The surface this nanobody covers mixes charged side chains with exposed aromatic rings, spread over strands, loops and a short stretch of helix. It belongs to a DUF7480 domain-containing protein from Enterobacteriaceae.

The target sequence: MSRKGNDVCMSIHDARDYQPADMGINLRGTPPKEKEFSFSPDLKIVDGALCIPPSYYHFMDGNKYIVEFALHSENNKDEPRNYVVGIGINNTQVYNFPLSDREISRPYGSIDVSE

The starting nanobody: QVQLVESGGGSVQAGGSLRLSCAASGNTSSLKPVGWFRQAPGKEREGVAALRLIGGIRYYADSVKGRFTVSLDNAKNTVYLQMNSLKPEDTALYYCAADEHFNPNYLLRPDFYDYWGQGTQVTVSA

Predicted starting complex, target first:
Amino acid sequence: MSRKGNDVCMSIHDARDYQPADMGINLRGTPPKEKEFSFSPDLKIVDGALCIPPSYYHFMDGNKYIVEFALHSENNKDEPRNYVVGIGINNTQVYNFPLSDREISRPYGSIDVSE
Amino acid sequence: QVQLVESGGGSVQAGGSLRLSCAASGNTSSLKPVGWFRQAPGKEREGVAALRLIGGIRYYADSVKGRFTVSLDNAKNTVYLQMNSLKPEDTALYYCAADEHFNPNYLLRPDFYDYWGQGTQVTVSA
Repeated sequence: MSRKGNDVCMSIHDARDYQPADMGINLRGTPPKEKEFSFSPDLKIVDGALCIPPSYYHFMDGNKYIVEFALHSENNKDEPRNYVVGIGINNTQVYNFPLSDREISRPYGSIDVSE
Repeated sequence: QVQLVESGGGSVQAGGSLRLSCAASGNTSSLKPVGWFRQAPGKEREGVAALRLIGGIRYYADSVKGRFTVSLDNAKNTVYLQMNSLKPEDTALYYCAADEHFNPNYLLRPDFYDYWGQGTQVTVSA
């Protein structure tokens, strides 16, 4: 995780032709059915980085967020990649924080596709 | 309200195929995921496959990946589960489920879904 200018950026290993199919950014602790997700978000992976500009979402200082998204490939339509990342902001610095098992669902196959 | 009706269950020998159908009726425009679940005797209900209706993105449990395919027929308001290379351990009562909310991390979790069918039995003999 890093901040490039005012963007919050995530490195995507082996991105190939994968691009975001959905994106959800919610405060940590938001119940699963109260989370907000955008479908076909106006975001893209460039040079292995997925950057979230402030115009897309404003991350506020002192907060912890769970960022969740699926990546879709037109060449591998049955192989979506799911990501769940904890992102905190402290004095404008972006950091990762570990997620609990309840915040990550491995038994149902949703996370393993992220590599 | 939404009603879901499964069909297509039956008995088949190992290695065989079946196609299950989940016909949806009522206020179906509000639905976001459809999931397939199964419950074998003495076991907890488990997620098998799911479909995000917008965009057609598909999700599979590891135990069925490569053998099962989920799909949608918009004209018939019906979701299918094509089950190939069936094994005795696939024997279960199969349910379809749907919900008005979407969370990509909860698509194979039974407790996420509010709408359920009554189930259709699949029996795979050795």

Residues are numbered sequentially along each chain, not by an antibody scheme. Every structure and every change in binding here comes from computation, not measurement. Each variant is compared with the parent sequence, the best design up to that point.

## Variant 1

We begin with R52→G in CDR2, plus N105→S and L108→W in CDR3, and the combination is predicted to be advantageous. Glycine gives up a salt bridge to target D22. Serine keeps a hydrogen bond to target E68 and adds one to R106, while tryptophan rests against target P107 and bonds to its backbone. The pose also shifts, so no single edit can take the credit. All three carry forward.

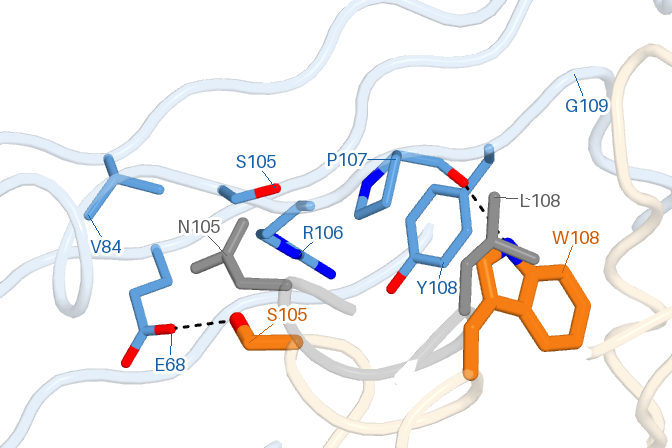
N105→S and L108→W near target E68, R106 and P107, with old side chains gray, new ones orange and target residues blue. In every panel, a dashed line is a polar contact in that particular model; only those that persist from model to model count as bonds in the text.

## Variant 2

D99→Y, in CDR3, is predicted to be severely damaging. The aspartate forms a salt bridge with target K33, and with tyrosine no reliable pose emerges. Trading that negative charge for a bulky neutral ring is the likely problem.

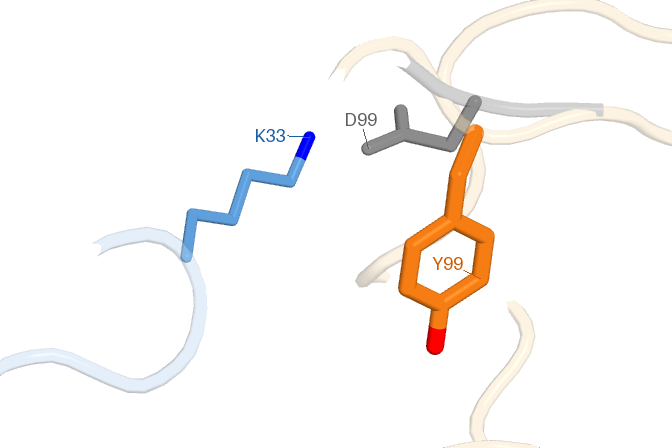
D99→Y beside target K33, with the variant laid onto the parent's pose.

## Variant 3

Y59→F, in CDR2, comes out far behind in the prediction. Tyrosine hydrogen-bonds to target D22 and lies against Y108 and I111, whereas phenylalanine only grazes S110. Neighboring contacts go too. Since just a hydroxyl is removed, its bond probably helps hold this loop in place.

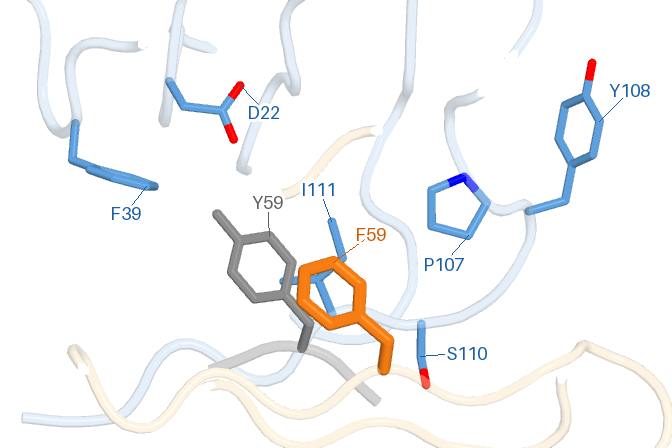
Y59→F with target D22, Y108, S110 and I111.

## Variant 4

With F112→Q in CDR3, the design is inferior by the score. The backbone bond and packing with target K33 survive, but contact with P32 is lost, and new bonds from binder H101 do not compensate. A ring seems to cover the nonpolar proline better than an amide does.

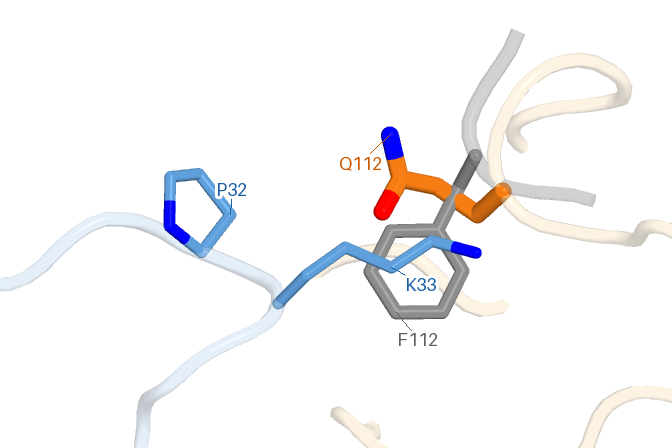
F112→Q beside target P32 and K33.

## Variant 5

H101→L, also in CDR3, is predicted to destabilize the complex greatly. Histidine lies against target K33, and the leucine variant cannot be placed with confidence. A flat, polar ring may suit that spot, though one packing contact hardly explains so large a drop.

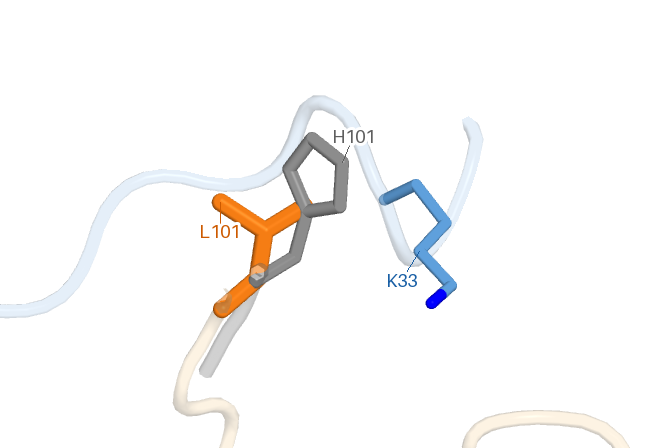
H101→L beside target K33.

## Variant 6

Together, R58→G in CDR2 and Y106→K and D114→T in CDR3 fall far behind in the prediction. In the parent, R58 bonds to the backbone of target D112 and S114, Y106 covers P32, and D114 pairs with K33. The variant has no dependable pose. Losing an acid and adding a lysine near K33 could be unfavorable, but the edits cannot be separated.

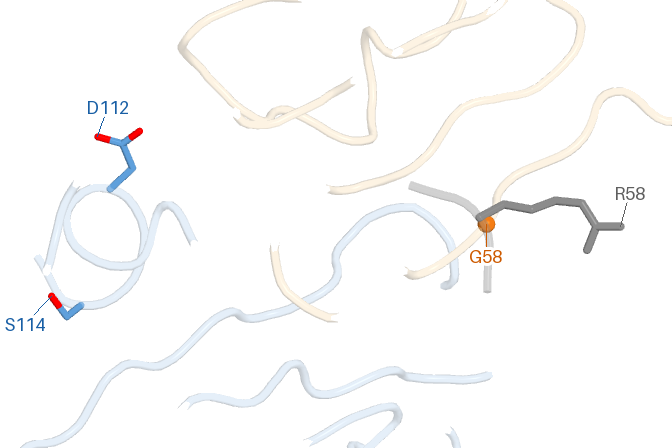
R58→G with target D112 and S114.

## Variant 7

The CDR3 edit N103→F is strongly inferior by the score. Asparagine hydrogen-bonds to the backbone of target P32 and touches F37. Phenylalanine cannot make that bond and needs more room, and either could explain why its pose is uncertain.

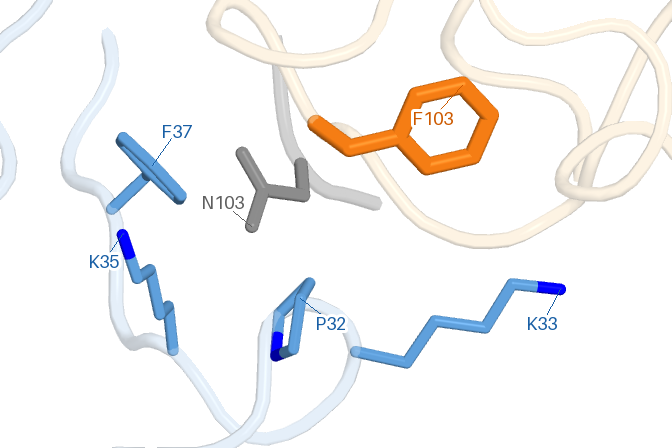
N103→F among target P32, K33, K35 and F37.

## Variant 8

One position along, P104→L is predicted to stabilize the complex. Proline touches target F37 and F39 and makes a backbone bond with Y108. Leucine keeps F37 and reaches the strand carrying E68, F69 and A70, plausibly filling that surface better.

The pose shifts again: binder I57 moves onto target H72, Y59 settles on A70 and P80, and R58 loses its backbone bond to D112. The gain may belong partly to this rearrangement. L104 joins the parent sequence.

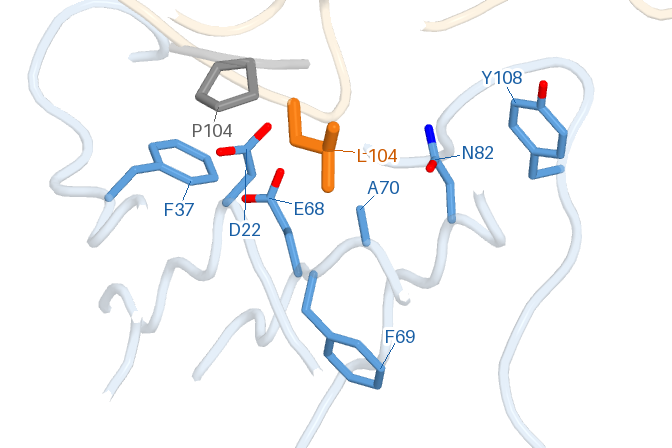
P104→L with target F37, E68, F69 and A70.

## Variant 9

Back in CDR2, R58→H is predicted to be highly damaging. Arginine now only skims target K77, D78 and P80, and histidine skims P80 alone. These faint contacts do not explain the result, though a long, positive side chain might be useful near D78.

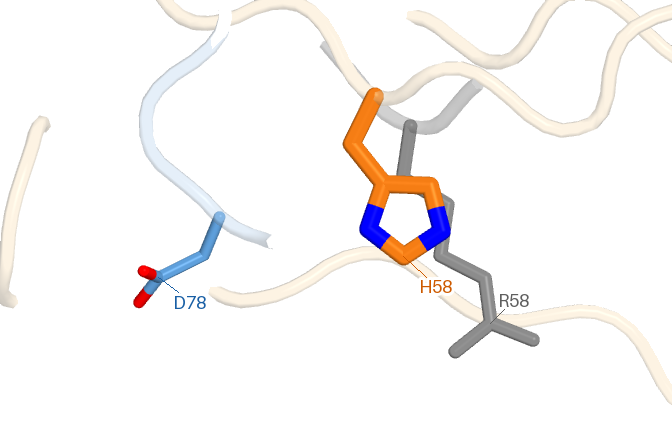
R58→H beside target D78.

## Variant 10

Three CDR3 edits, F102→L, S105→G and D114→E, are predicted to destabilize the complex severely. The parent's F102 sits on target D22, F37 and F39, its S105 bonds to E68, and its D114 pairs with K33. No trustworthy pose remains. A ring and a hydroxyl disappear while an acid lengthens, and any of these could contribute.

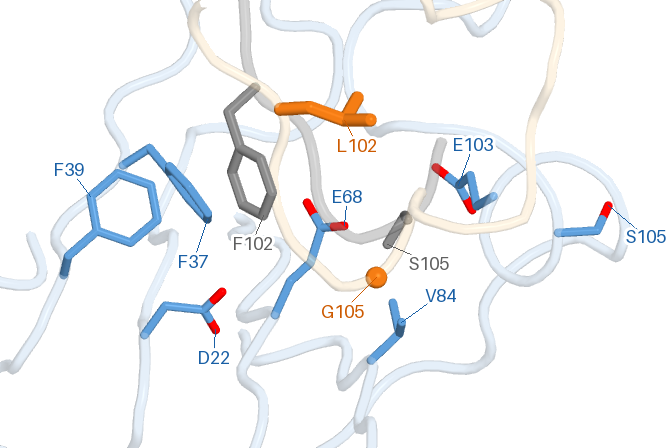
S105→G and F102→L with target D22, F37, F39 and E68.

## Variant 11

L104→F, Y106→F and D111→R, all in CDR3, come out far behind in the prediction. In the parent, L104 fits between target F37 and the E68 strand, Y106 touches P32 and bonds to the R102 backbone, and D111 has no lasting contact. The variant's placement is unresolved, leaving crowding, a missing hydroxyl and charge reversal all as candidates.

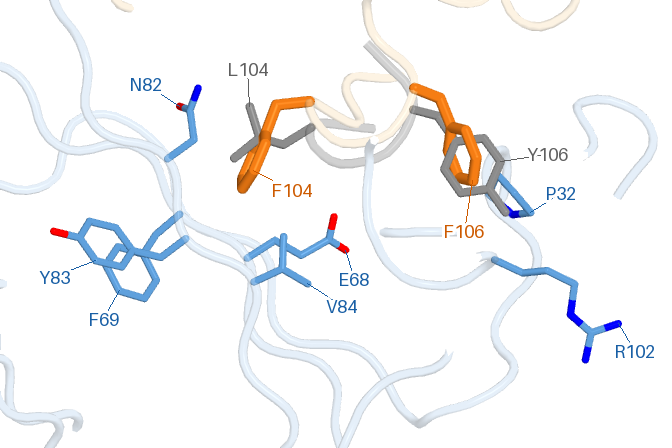
L104→F and Y106→F with target P32, E68, F69 and R102.

## Variant 12

Y59→M, in CDR2, is inferior by the score. In the current pose, tyrosine bonds to target D22 and lies across A70, P80 and N82. Methionine retains only N82. As with phenylalanine, the bond to D22 is gone, which suggests that nonpolar bulk alone is not enough.

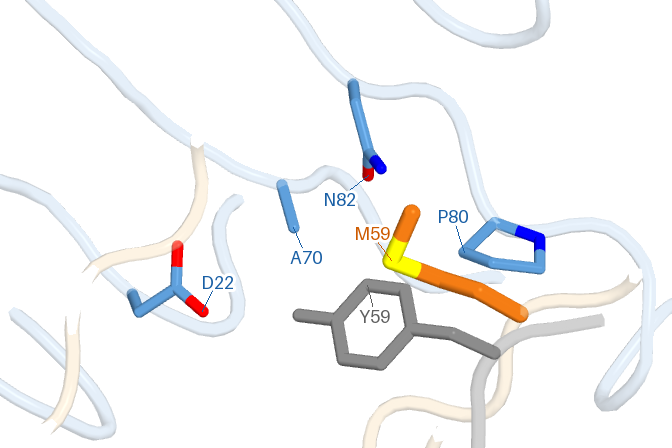
Y59→M with target D22, A70, P80 and N82.

## Variant 13

The CDR3 set F102→Y, S105→L and W108→L is predicted to be very damaging. Tyrosine keeps target F37 and F39 and gains a bond to D22, but binder Y59 loses its own bond there, perhaps through competition. L105 exchanges hydrogen bonds to target E68 for packing and a backbone bond to R106. L108 loses tryptophan's hold on target R106 and P107. The blame cannot be assigned to one edit.

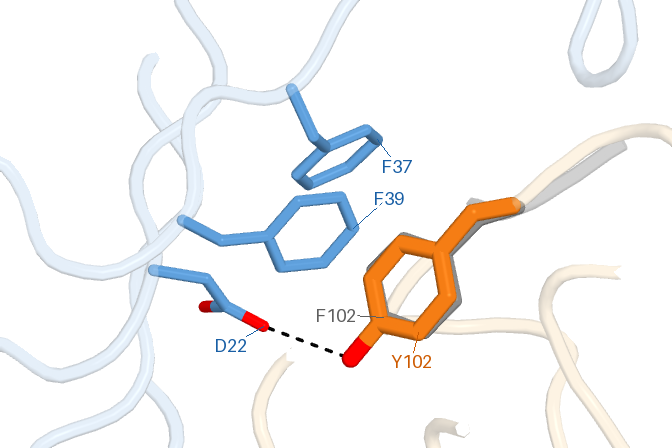
F102→Y with target D22, F37 and F39.

## Variant 14

Y59→K, in CDR2, lands far behind in the prediction. Lysine could in principle pair with target D22, yet no convincing pose appears. Taken with phenylalanine and methionine, this suggests the position needs both tyrosine's ring and its hydroxyl.

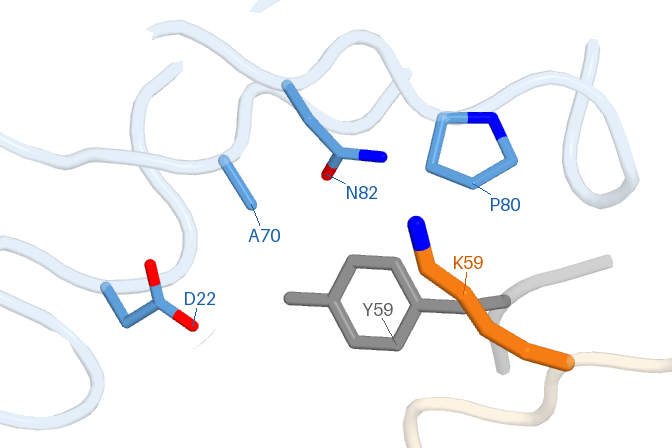
Y59→K with target D22, A70, P80 and N82.

## Variant 15

G52→S, in CDR2, comes out ahead in the prediction. Glycine hardly reaches target D22, while serine hydrogen-bonds to it. Binder I57 also gains contact with D22, and K32 in CDR1 meets target F39. A small donor appears to fit beside the acid without displacing Y59. S52 is kept.

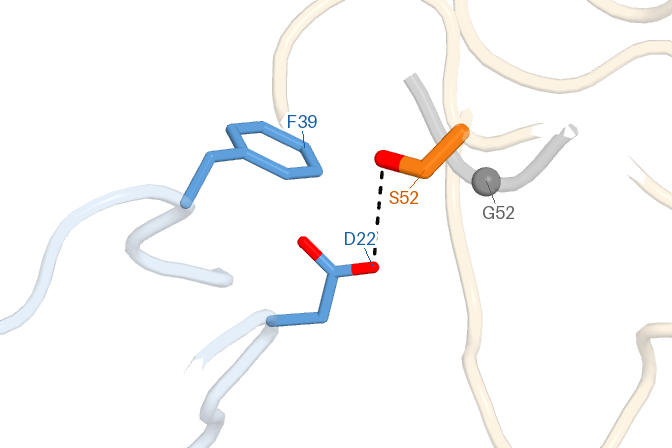
G52→S beside target D22 and F39.

## Variant 16

I54→L, in CDR2, is predicted to be tolerated, with essentially no change. Isoleucine touches target F39, and leucine touches F37 and S38 instead. One nonpolar contact seems about as good as the other, and the parent keeps I54.

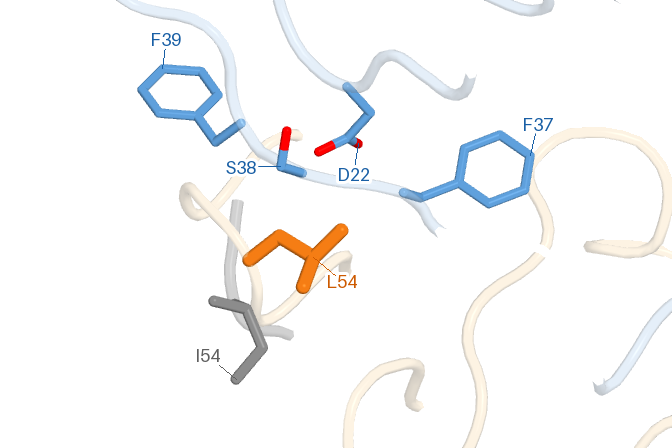
I54→L with target F37, S38 and F39.

## What the predictions favor

The best design is variant 15, which differs from the start by R52→S, P104→L, N105→S and L108→W. Its modelled interface is confident, and it comes out far ahead of the start in the prediction.

Its sequence: QVQLVESGGGSVQAGGSLRLSCAASGNTSSLKPVGWFRQAPGKEREGVAALSLIGGIRYYADSVKGRFTVSLDNAKNTVYLQMNSLKPEDTALYYCAADEHFNLSYLWRPDFYDYWGQGTQVTVSA

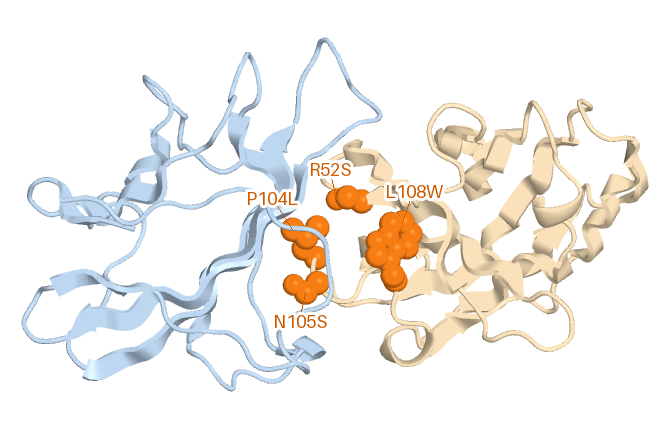
The final complex, with the target pale blue, the binder pale orange and side chains that differ from the start as orange spheres.

Around target P32 and K33, the predictions favor an acid at binder position 99, rings at 101 and 112, and a small polar amide at 103. Binder D114 supplies a second salt bridge and Y106 covers the proline, though neither is tested alone.

Target F37 and F39 take nonpolar partners: binder F102, isoleucine or leucine at 54, and leucine at 104, which extends to the E68 strand. Target D22 favors hydroxyls, from binder S52 and especially Y59. Binder R58 ends up paired with target D78, while S105 bonds to target E68 and W108 rests on R106, the latter two edits being supported only as part of a group.

What the predictions advise against is replacing binder Y59, shortening R58 to histidine, putting bulky rings at 99 or 103, or stripping the rings that flank target K33.